# A minibinder for a TIGR01244 family phosphatase

A glycine, the first of two in a row in a surface loop, is the landmark of this site on a TIGR01244 family phosphatase from Pseudomonadota. The 77-residue minibinder meets that loop and nearby helices mainly through its third helix. Every structure and binding effect described here is computed, and none is measured.

Target sequence: MDIRRLTATLSVAPQVQAEDMAELAALGFKTVICNRPDGEDAGQPSADAVRDAALAAGLAYHHQPVISGGVTEDDGVAFGELMSQVEKPVLAYCRTGTRCTALWAISQAESQPAQDILDTALEAGYQLEGLRPLLQRRAGR

Starting binder: SANMTPEERARVEREARYYQALFKRLLEENPEELKTPEGRQAILDEFERFLDSQGVTQPYLRKQVEDYMDMMLVFSQ

Here is the predicted structure of the unmutated complex.
């Protein structure tokens, strides 16, 4: 597993496997969030298969998929709302972790400067410069 | 721009949505290109040349389209 810490309460990763859930629990994670729609790639485990393994390992699991053609700022707001409701620390995953990090970034746009958000993402290995205009517009809300 | 009437803004935003839809179709048609930084850059460059060829030069319109393109490429990863 390639776990990338964003904050004290949120880490992100590329696609995880059902077999990884016991290790995530042993590492101290409490909640897994999947931001990936089923069927994106051949051999991709279903969200339900990962959910079943997460629950068996004592982890909470939420499927909040983001379809690339339908992404909106509301998806980032919804991610932030879910984060406020779940037990931490959280592991969120998608195909590469980029989508999860982008959703987190949108969720933070009204509470911290866009540059700080982009720097945090970059330190975790995610270059999100393409979101700067969106983050700046939301900061003015 | 700050001087656009509500009707003019609505027309520009509708035109922006037209080009955004064309970009979305380009992404849907090129799933393998989206998997590499080089492929994503090539798609971006191609569509910017297309916008130039269509005379999409009004700054507000161009920004609405290009901001969408940048966001979609982030979420394609």

## 1. Met72 to Gln

The binder's Met72, in helix 3, rests against that glycine, the target's Gly69. With the starting design as the baseline, Gln sharply lowers predicted affinity. No reliable pose emerges, so contacts cannot explain the drop.

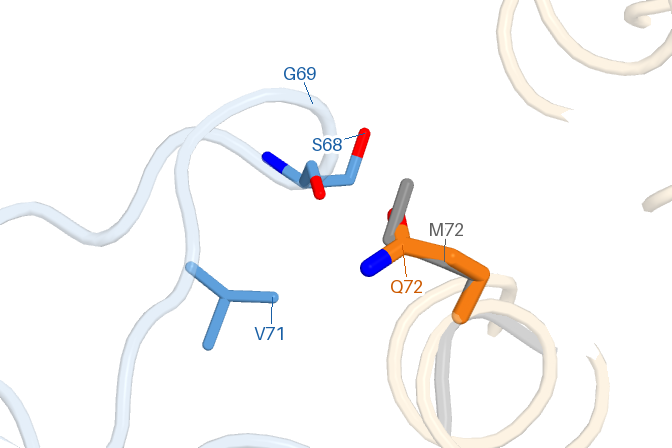
Met72 to Gln, overlaid on the earlier pose near target Ser68, Gly69 and Val71, with the old side chain gray, the new one orange and target residues blue. Dashes in these pictures mark polar contacts in a single prediction; a bond that most other predictions lack is treated as absent in the text.

## 2. Gln77 to Leu

The binder's last residue, Gln77, makes backbone hydrogen bonds with the target's Arg95 and Thr96 and lies against its Thr98. When you put Leu here, predicted affinity falls steeply. The pose becomes uncertain, perhaps because a greasy side chain suits this polar patch poorly.

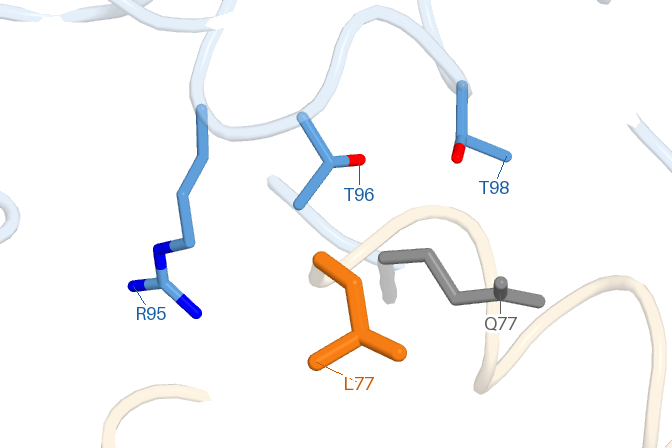
Gln77 to Leu, beside target Arg95, Thr96 and Thr98.

## 3. Gln77 to Asp

Asp replaces the same Gln next to the target's Arg95, Thr96 and Thr98. The model suggests that this leaves affinity far lower than before. With no dependable pose, one can only infer that polarity is insufficient and that Gln's length or neutrality matters.

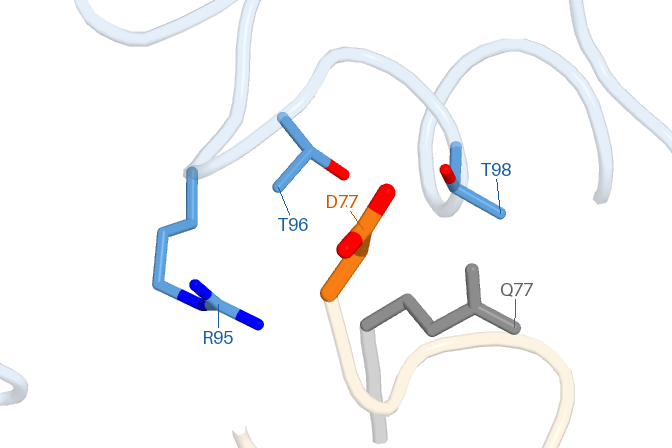
Gln77 to Asp, overlaid on the earlier pose by target Arg95, Thr96 and Thr98.

## 4. Phe75 to Tyr

Phe75, in binder helix 3, sits in a hydrophobic pocket formed by the target's Val66, Val71, Ala102, Leu103 and Ile106. For Tyr, the predicted binding verdict is strongly unfavorable. The model finds no convincing pose; the added hydroxyl is probably hard to bury there.

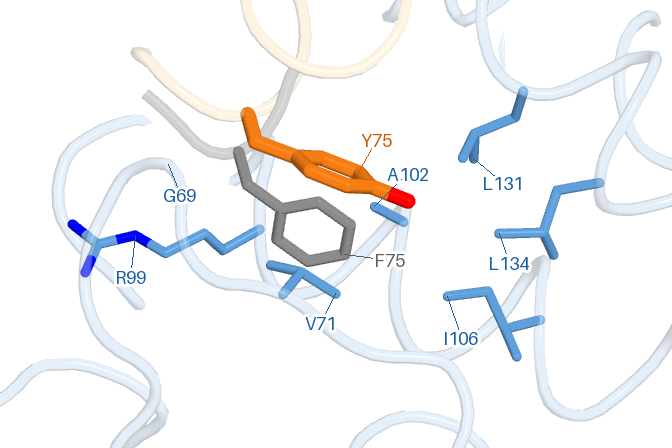
Phe75 to Tyr, among target Val71, Ala102, Ile106 and Leu131.

## 5. Asp70 to Gly

Asp70, also in binder helix 3, leans on the target's Gly130. Against the starting design, Gly raises predicted affinity. The new residue only grazes Gly130, but the binder's Met71 gains a backbone-to-backbone hydrogen bond with Gly130, and its Val74 reaches the target's Leu128. Removing the side chain likely lets the helix settle closer. This becomes the best design so far.

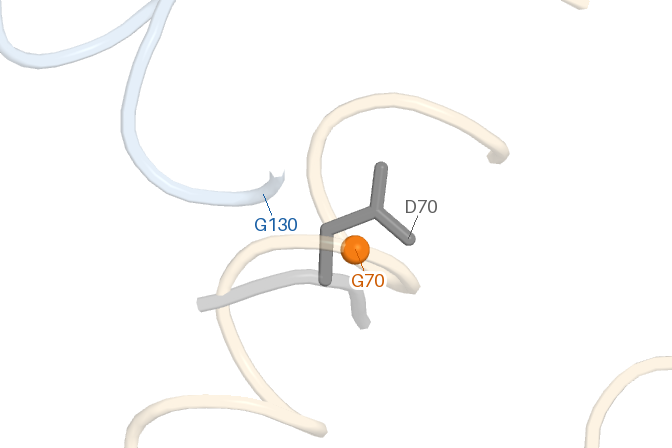
Asp70 to Gly, opposite target Gly130.

## 6. Phe75 to Tyr

With Gly70 in the binder, Phe75 touches the target's Gly69, Val71, Ala102, Ile106 and Leu131, and shares a backbone hydrogen bond with Gly69. When you put in Tyr, predicted affinity again plunges. No trustworthy pose results, consistent with a pocket that resists a hydroxyl.

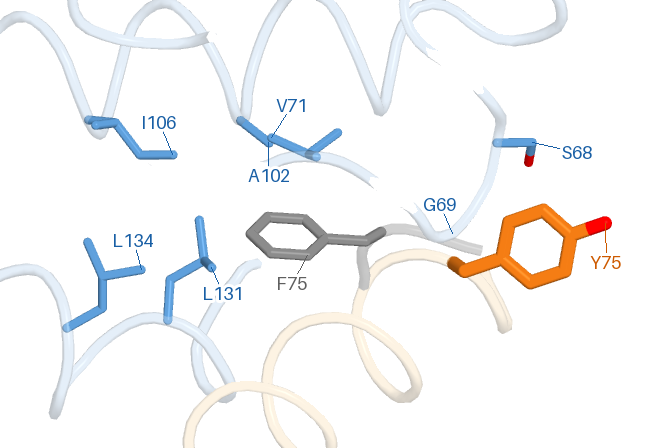
Phe75 to Tyr, near target Gly69, Val71, Ala102, Ile106 and Leu131.

## 7. Asp67 to Trp

Asp67, in binder helix 3, lies against the target's Pro133. The model suggests that Trp leaves affinity much lower than in the best design so far. The placement is unresolved, and the large ring may simply lack room.

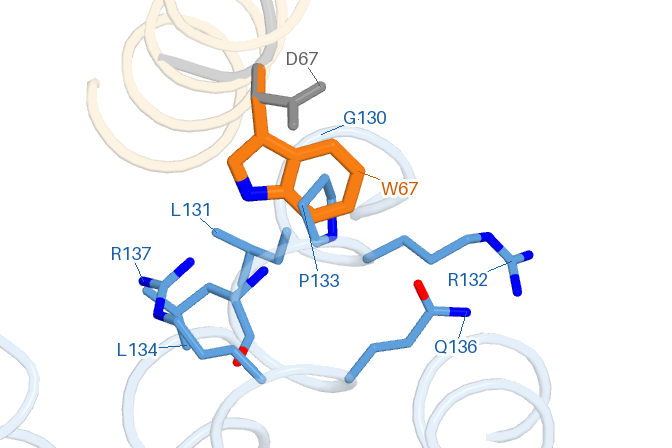
Asp67 to Trp, overlaid on the earlier pose near target Gly130, Pro133 and Arg137.

## 8. Val74 to Met

Val74, in binder helix 3, nestles against the target's Leu128, Gly130 and Leu131. Looking at Met, the computed verdict is heavily unfavorable. No clear pose forms. Since Met is also hydrophobic, its longer shape is the likelier problem.

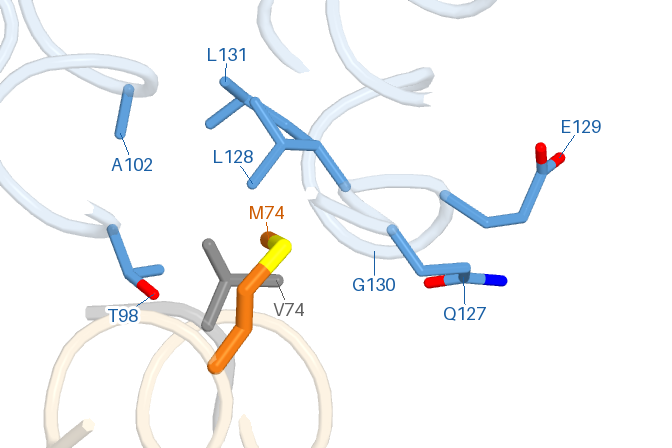
Val74 to Met, by target Leu128, Gly130 and Leu131.

## 9. Phe75 to Glu

Glu takes the place of the binder's ring between the target's Val71, Ala102, Ile106 and Leu131. Relative to the best design so far, it lowers predicted affinity.

The pose shifts. Glu75 forms a salt bridge with the target's Arg99 and hydrogen bonds with its Ser68 and Gly69 backbone. The binder's Lys63 pairs with the target's Glu73 but nears its like-charged Arg137. Three binder-to-target contacts vanish: the Lys35–Asp41 salt bridge, Asp67–Pro133 packing and the Met71–Gly130 hydrogen bond. The new polar contacts apparently cannot repay these losses and the vacated pocket.

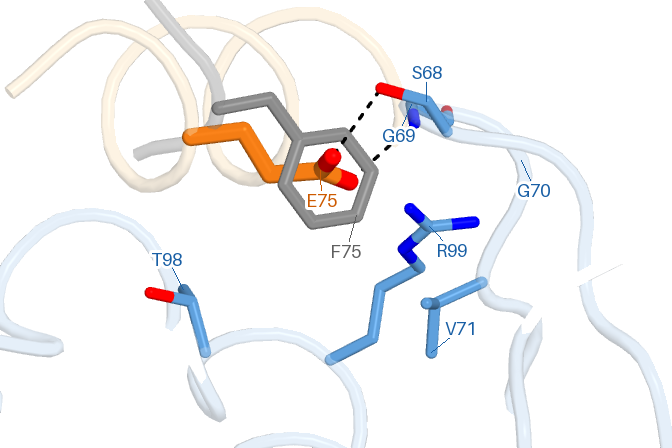
Phe75 to Glu, with the old binder overlaid on the new pose near target Ser68, Gly69 and Arg99.

## 10. Ser76 to Arg

Ser76, ending binder helix 3, has a backbone hydrogen bond with the target's Ser68. When you put in Arg, predicted affinity drops a long way. No pose is credible, possibly because Arg crowds the target's loop.

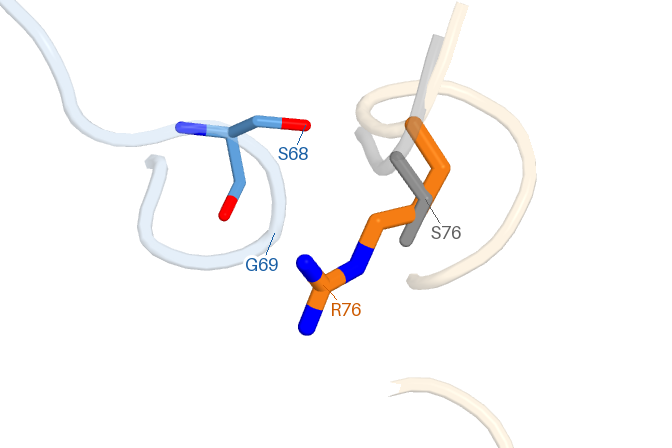
Ser76 to Arg, overlaid on the earlier pose beside target Ser68 and Gly69.

## 11. Val74 to Pro

Pro replaces the binder's Val against the target's Leu128, Gly130 and Leu131. The model suggests that affinity ends up far lower. It settles on no pose. Pro lacks a backbone NH and may distort the helix just before the binder's Phe75.

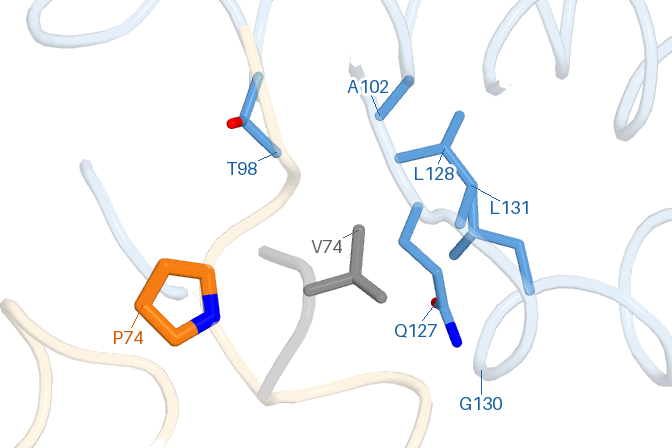
Val74 to Pro, overlaid on the earlier pose by target Leu128, Gly130 and Leu131.

## 12. Phe75 to Ser

Ser stands in for the binder's Phe, which reaches the target's Ala102, Ile106 and Leu131. The predicted binding verdict is unfavorable. Ser75 hydrogen bonds to the backbone of the target's Gly69 and Gly70 and still touches its Val71, but misses those deeper residues. The binder's Met71 also loses its bond to the target's Gly130. An underfilled pocket is the likely cost.

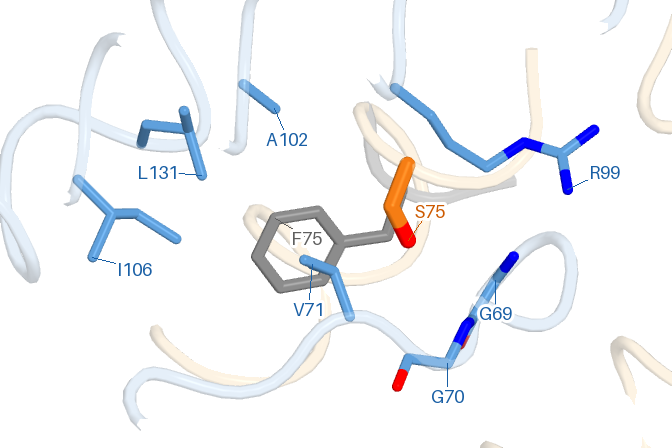
Phe75 to Ser, near target Gly69, Gly70, Val71 and Ala102.

## 13. Phe75 to Met

This swap puts a flexible hydrophobic chain where the binder's ring meets the target's Gly69, Val71, Ala102, Ile106 and Leu131. Against the best design so far, Met lowers predicted affinity. It keeps the backbone bond to Gly69 but packs only against Val71, Ala102 and Leu131, suggesting that it fills the pocket less completely.

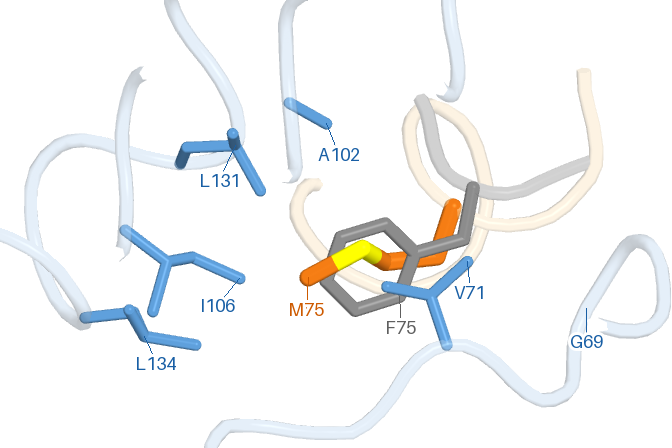
Phe75 to Met, among target Val71, Ala102, Ile106 and Leu131.

## 14. Gln77 to Asp

The binder's Gln77 contacts the target's Arg95, Thr96 and Thr98, now with Gly70 in the design. When you put in Asp, predicted affinity falls sharply, as in step 3. The pose is again unreliable, and the nearby arginine evidently does not guarantee that an acid will fit.

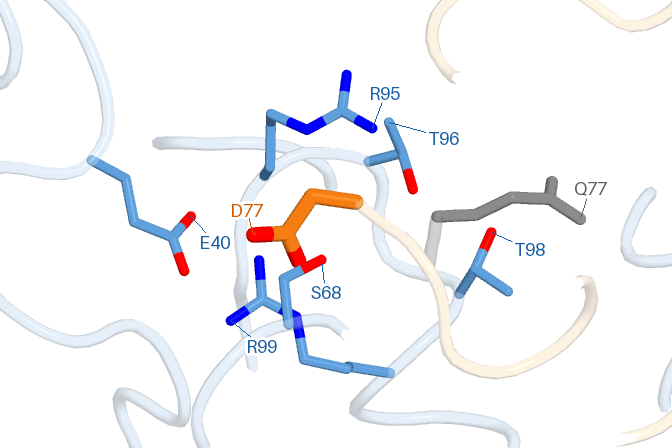
Gln77 to Asp, overlaid on the earlier pose near target Arg95, Thr96, Thr98 and Arg99.

## 15. Val74 to Lys

Lys replaces the binder's Val beside the target's Leu128, Gly130 and Leu131. The model suggests that affinity is left much lower than before. No firm pose appears. A long, charged chain probably fits this close, nonpolar contact badly.

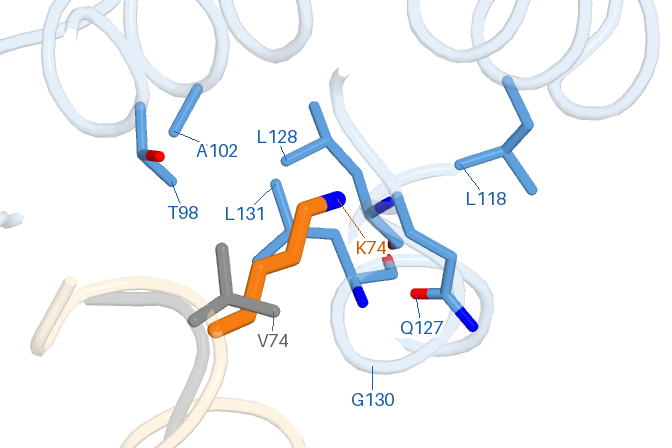
Val74 to Lys, overlaid on the earlier pose by target Leu128, Gly130 and Leu131.

## 16. Pro31 to Arg

Pro31, in binder helix 1, has no lasting contact with the target. Looking at Arg, the predicted verdict is favorable. Arg31 makes no lasting contact either, but the binder's Lys24 now touches the target's Gly69, and its Phe75 reaches the target's Val66. The effect seems indirect, and the contacts do not reveal how it arises. Arg31 joins Gly70 in the best design so far.

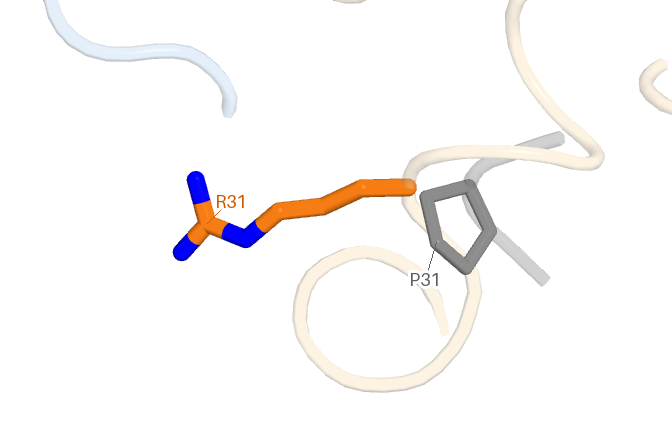
Pro31 to Arg, with no target residue close enough to draw.

## 17. Met72 to Gln

The binder's Met72 rests on the target's Gly69, now in a design carrying Gly70 and Arg31. From that baseline, Gln greatly raises predicted affinity, and it is kept.

Gln72 still touches Gly69 and hydrogen bonds to the backbone of the target's Gly69 and Val71. The binder's Tyr68 also packs against Gly69 and bonds to its backbone, while its Leu27 meets the target's Ser68. An amide can satisfy exposed backbone groups as Met cannot. Step 1 gave the opposite result, so the intervening swaps may position it to do so, though their separate roles are untested.

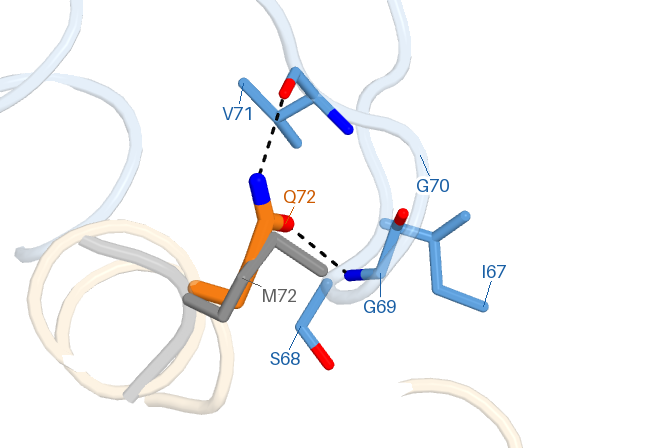
Met72 to Gln, along target Ser68, Gly69, Gly70 and Val71.

## 18. Gln77 to Tyr

The binder's Gln77 now has a backbone hydrogen bond with the target's Thr96 and lies against its Thr98. When you put in Tyr, predicted affinity falls far below that of the best design so far. The pose is indeterminate; the ring may be too bulky here.

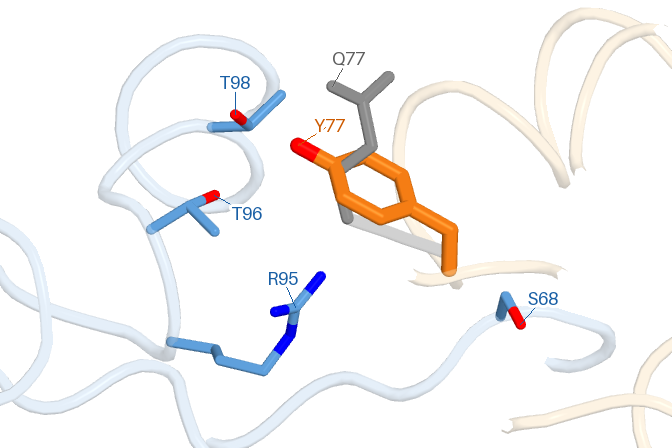
Gln77 to Tyr, overlaid on the earlier pose near target Arg95, Thr96 and Thr98.

## What this target wants

The best design overall comes from step 17 and carries Pro31 to Arg, Asp70 to Gly and Met72 to Gln. Its interface is confidently modelled, and its predicted binding is far better than the starting design's.

Final binder: SANMTPEERARVEREARYYQALFKRLLEENREELKTPEGRQAILDEFERFLDSQGVTQPYLRKQVEDYMGMQLVFSQ

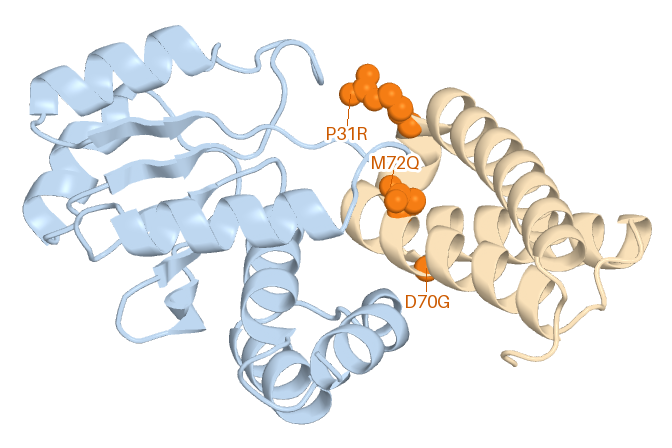
The final complex, with the target pale blue, the binder pale orange and side chains changed from the start as orange spheres.

The predictions favor a snug hydrophobic core. Binder position 75 does best with Phe in the target's pocket around Val71, Ala102 and Ile106, and position 74 with compact Val against the target's Leu128, Gly130 and Leu131. The binder's Met71 adds packing alongside, and Gly at 70 seems to allow a close approach.

Around that core, they favor neutral hydrogen bonding. The binder's Gln72 and Tyr68 engage the backbone at the target's Gly69, although Gln72 helps only in the design with Gly70 and Arg31. Gln remains the preferred terminal residue, beside the target's Thr96 and Thr98. The binder's Lys35 keeps its salt bridge with the target's Asp41.

The predictions argue against smaller, more polar or more flexible replacements at binder position 75, long chains or Pro at 74, Trp at 67, Arg at 76, and Leu, Asp or Tyr at 77.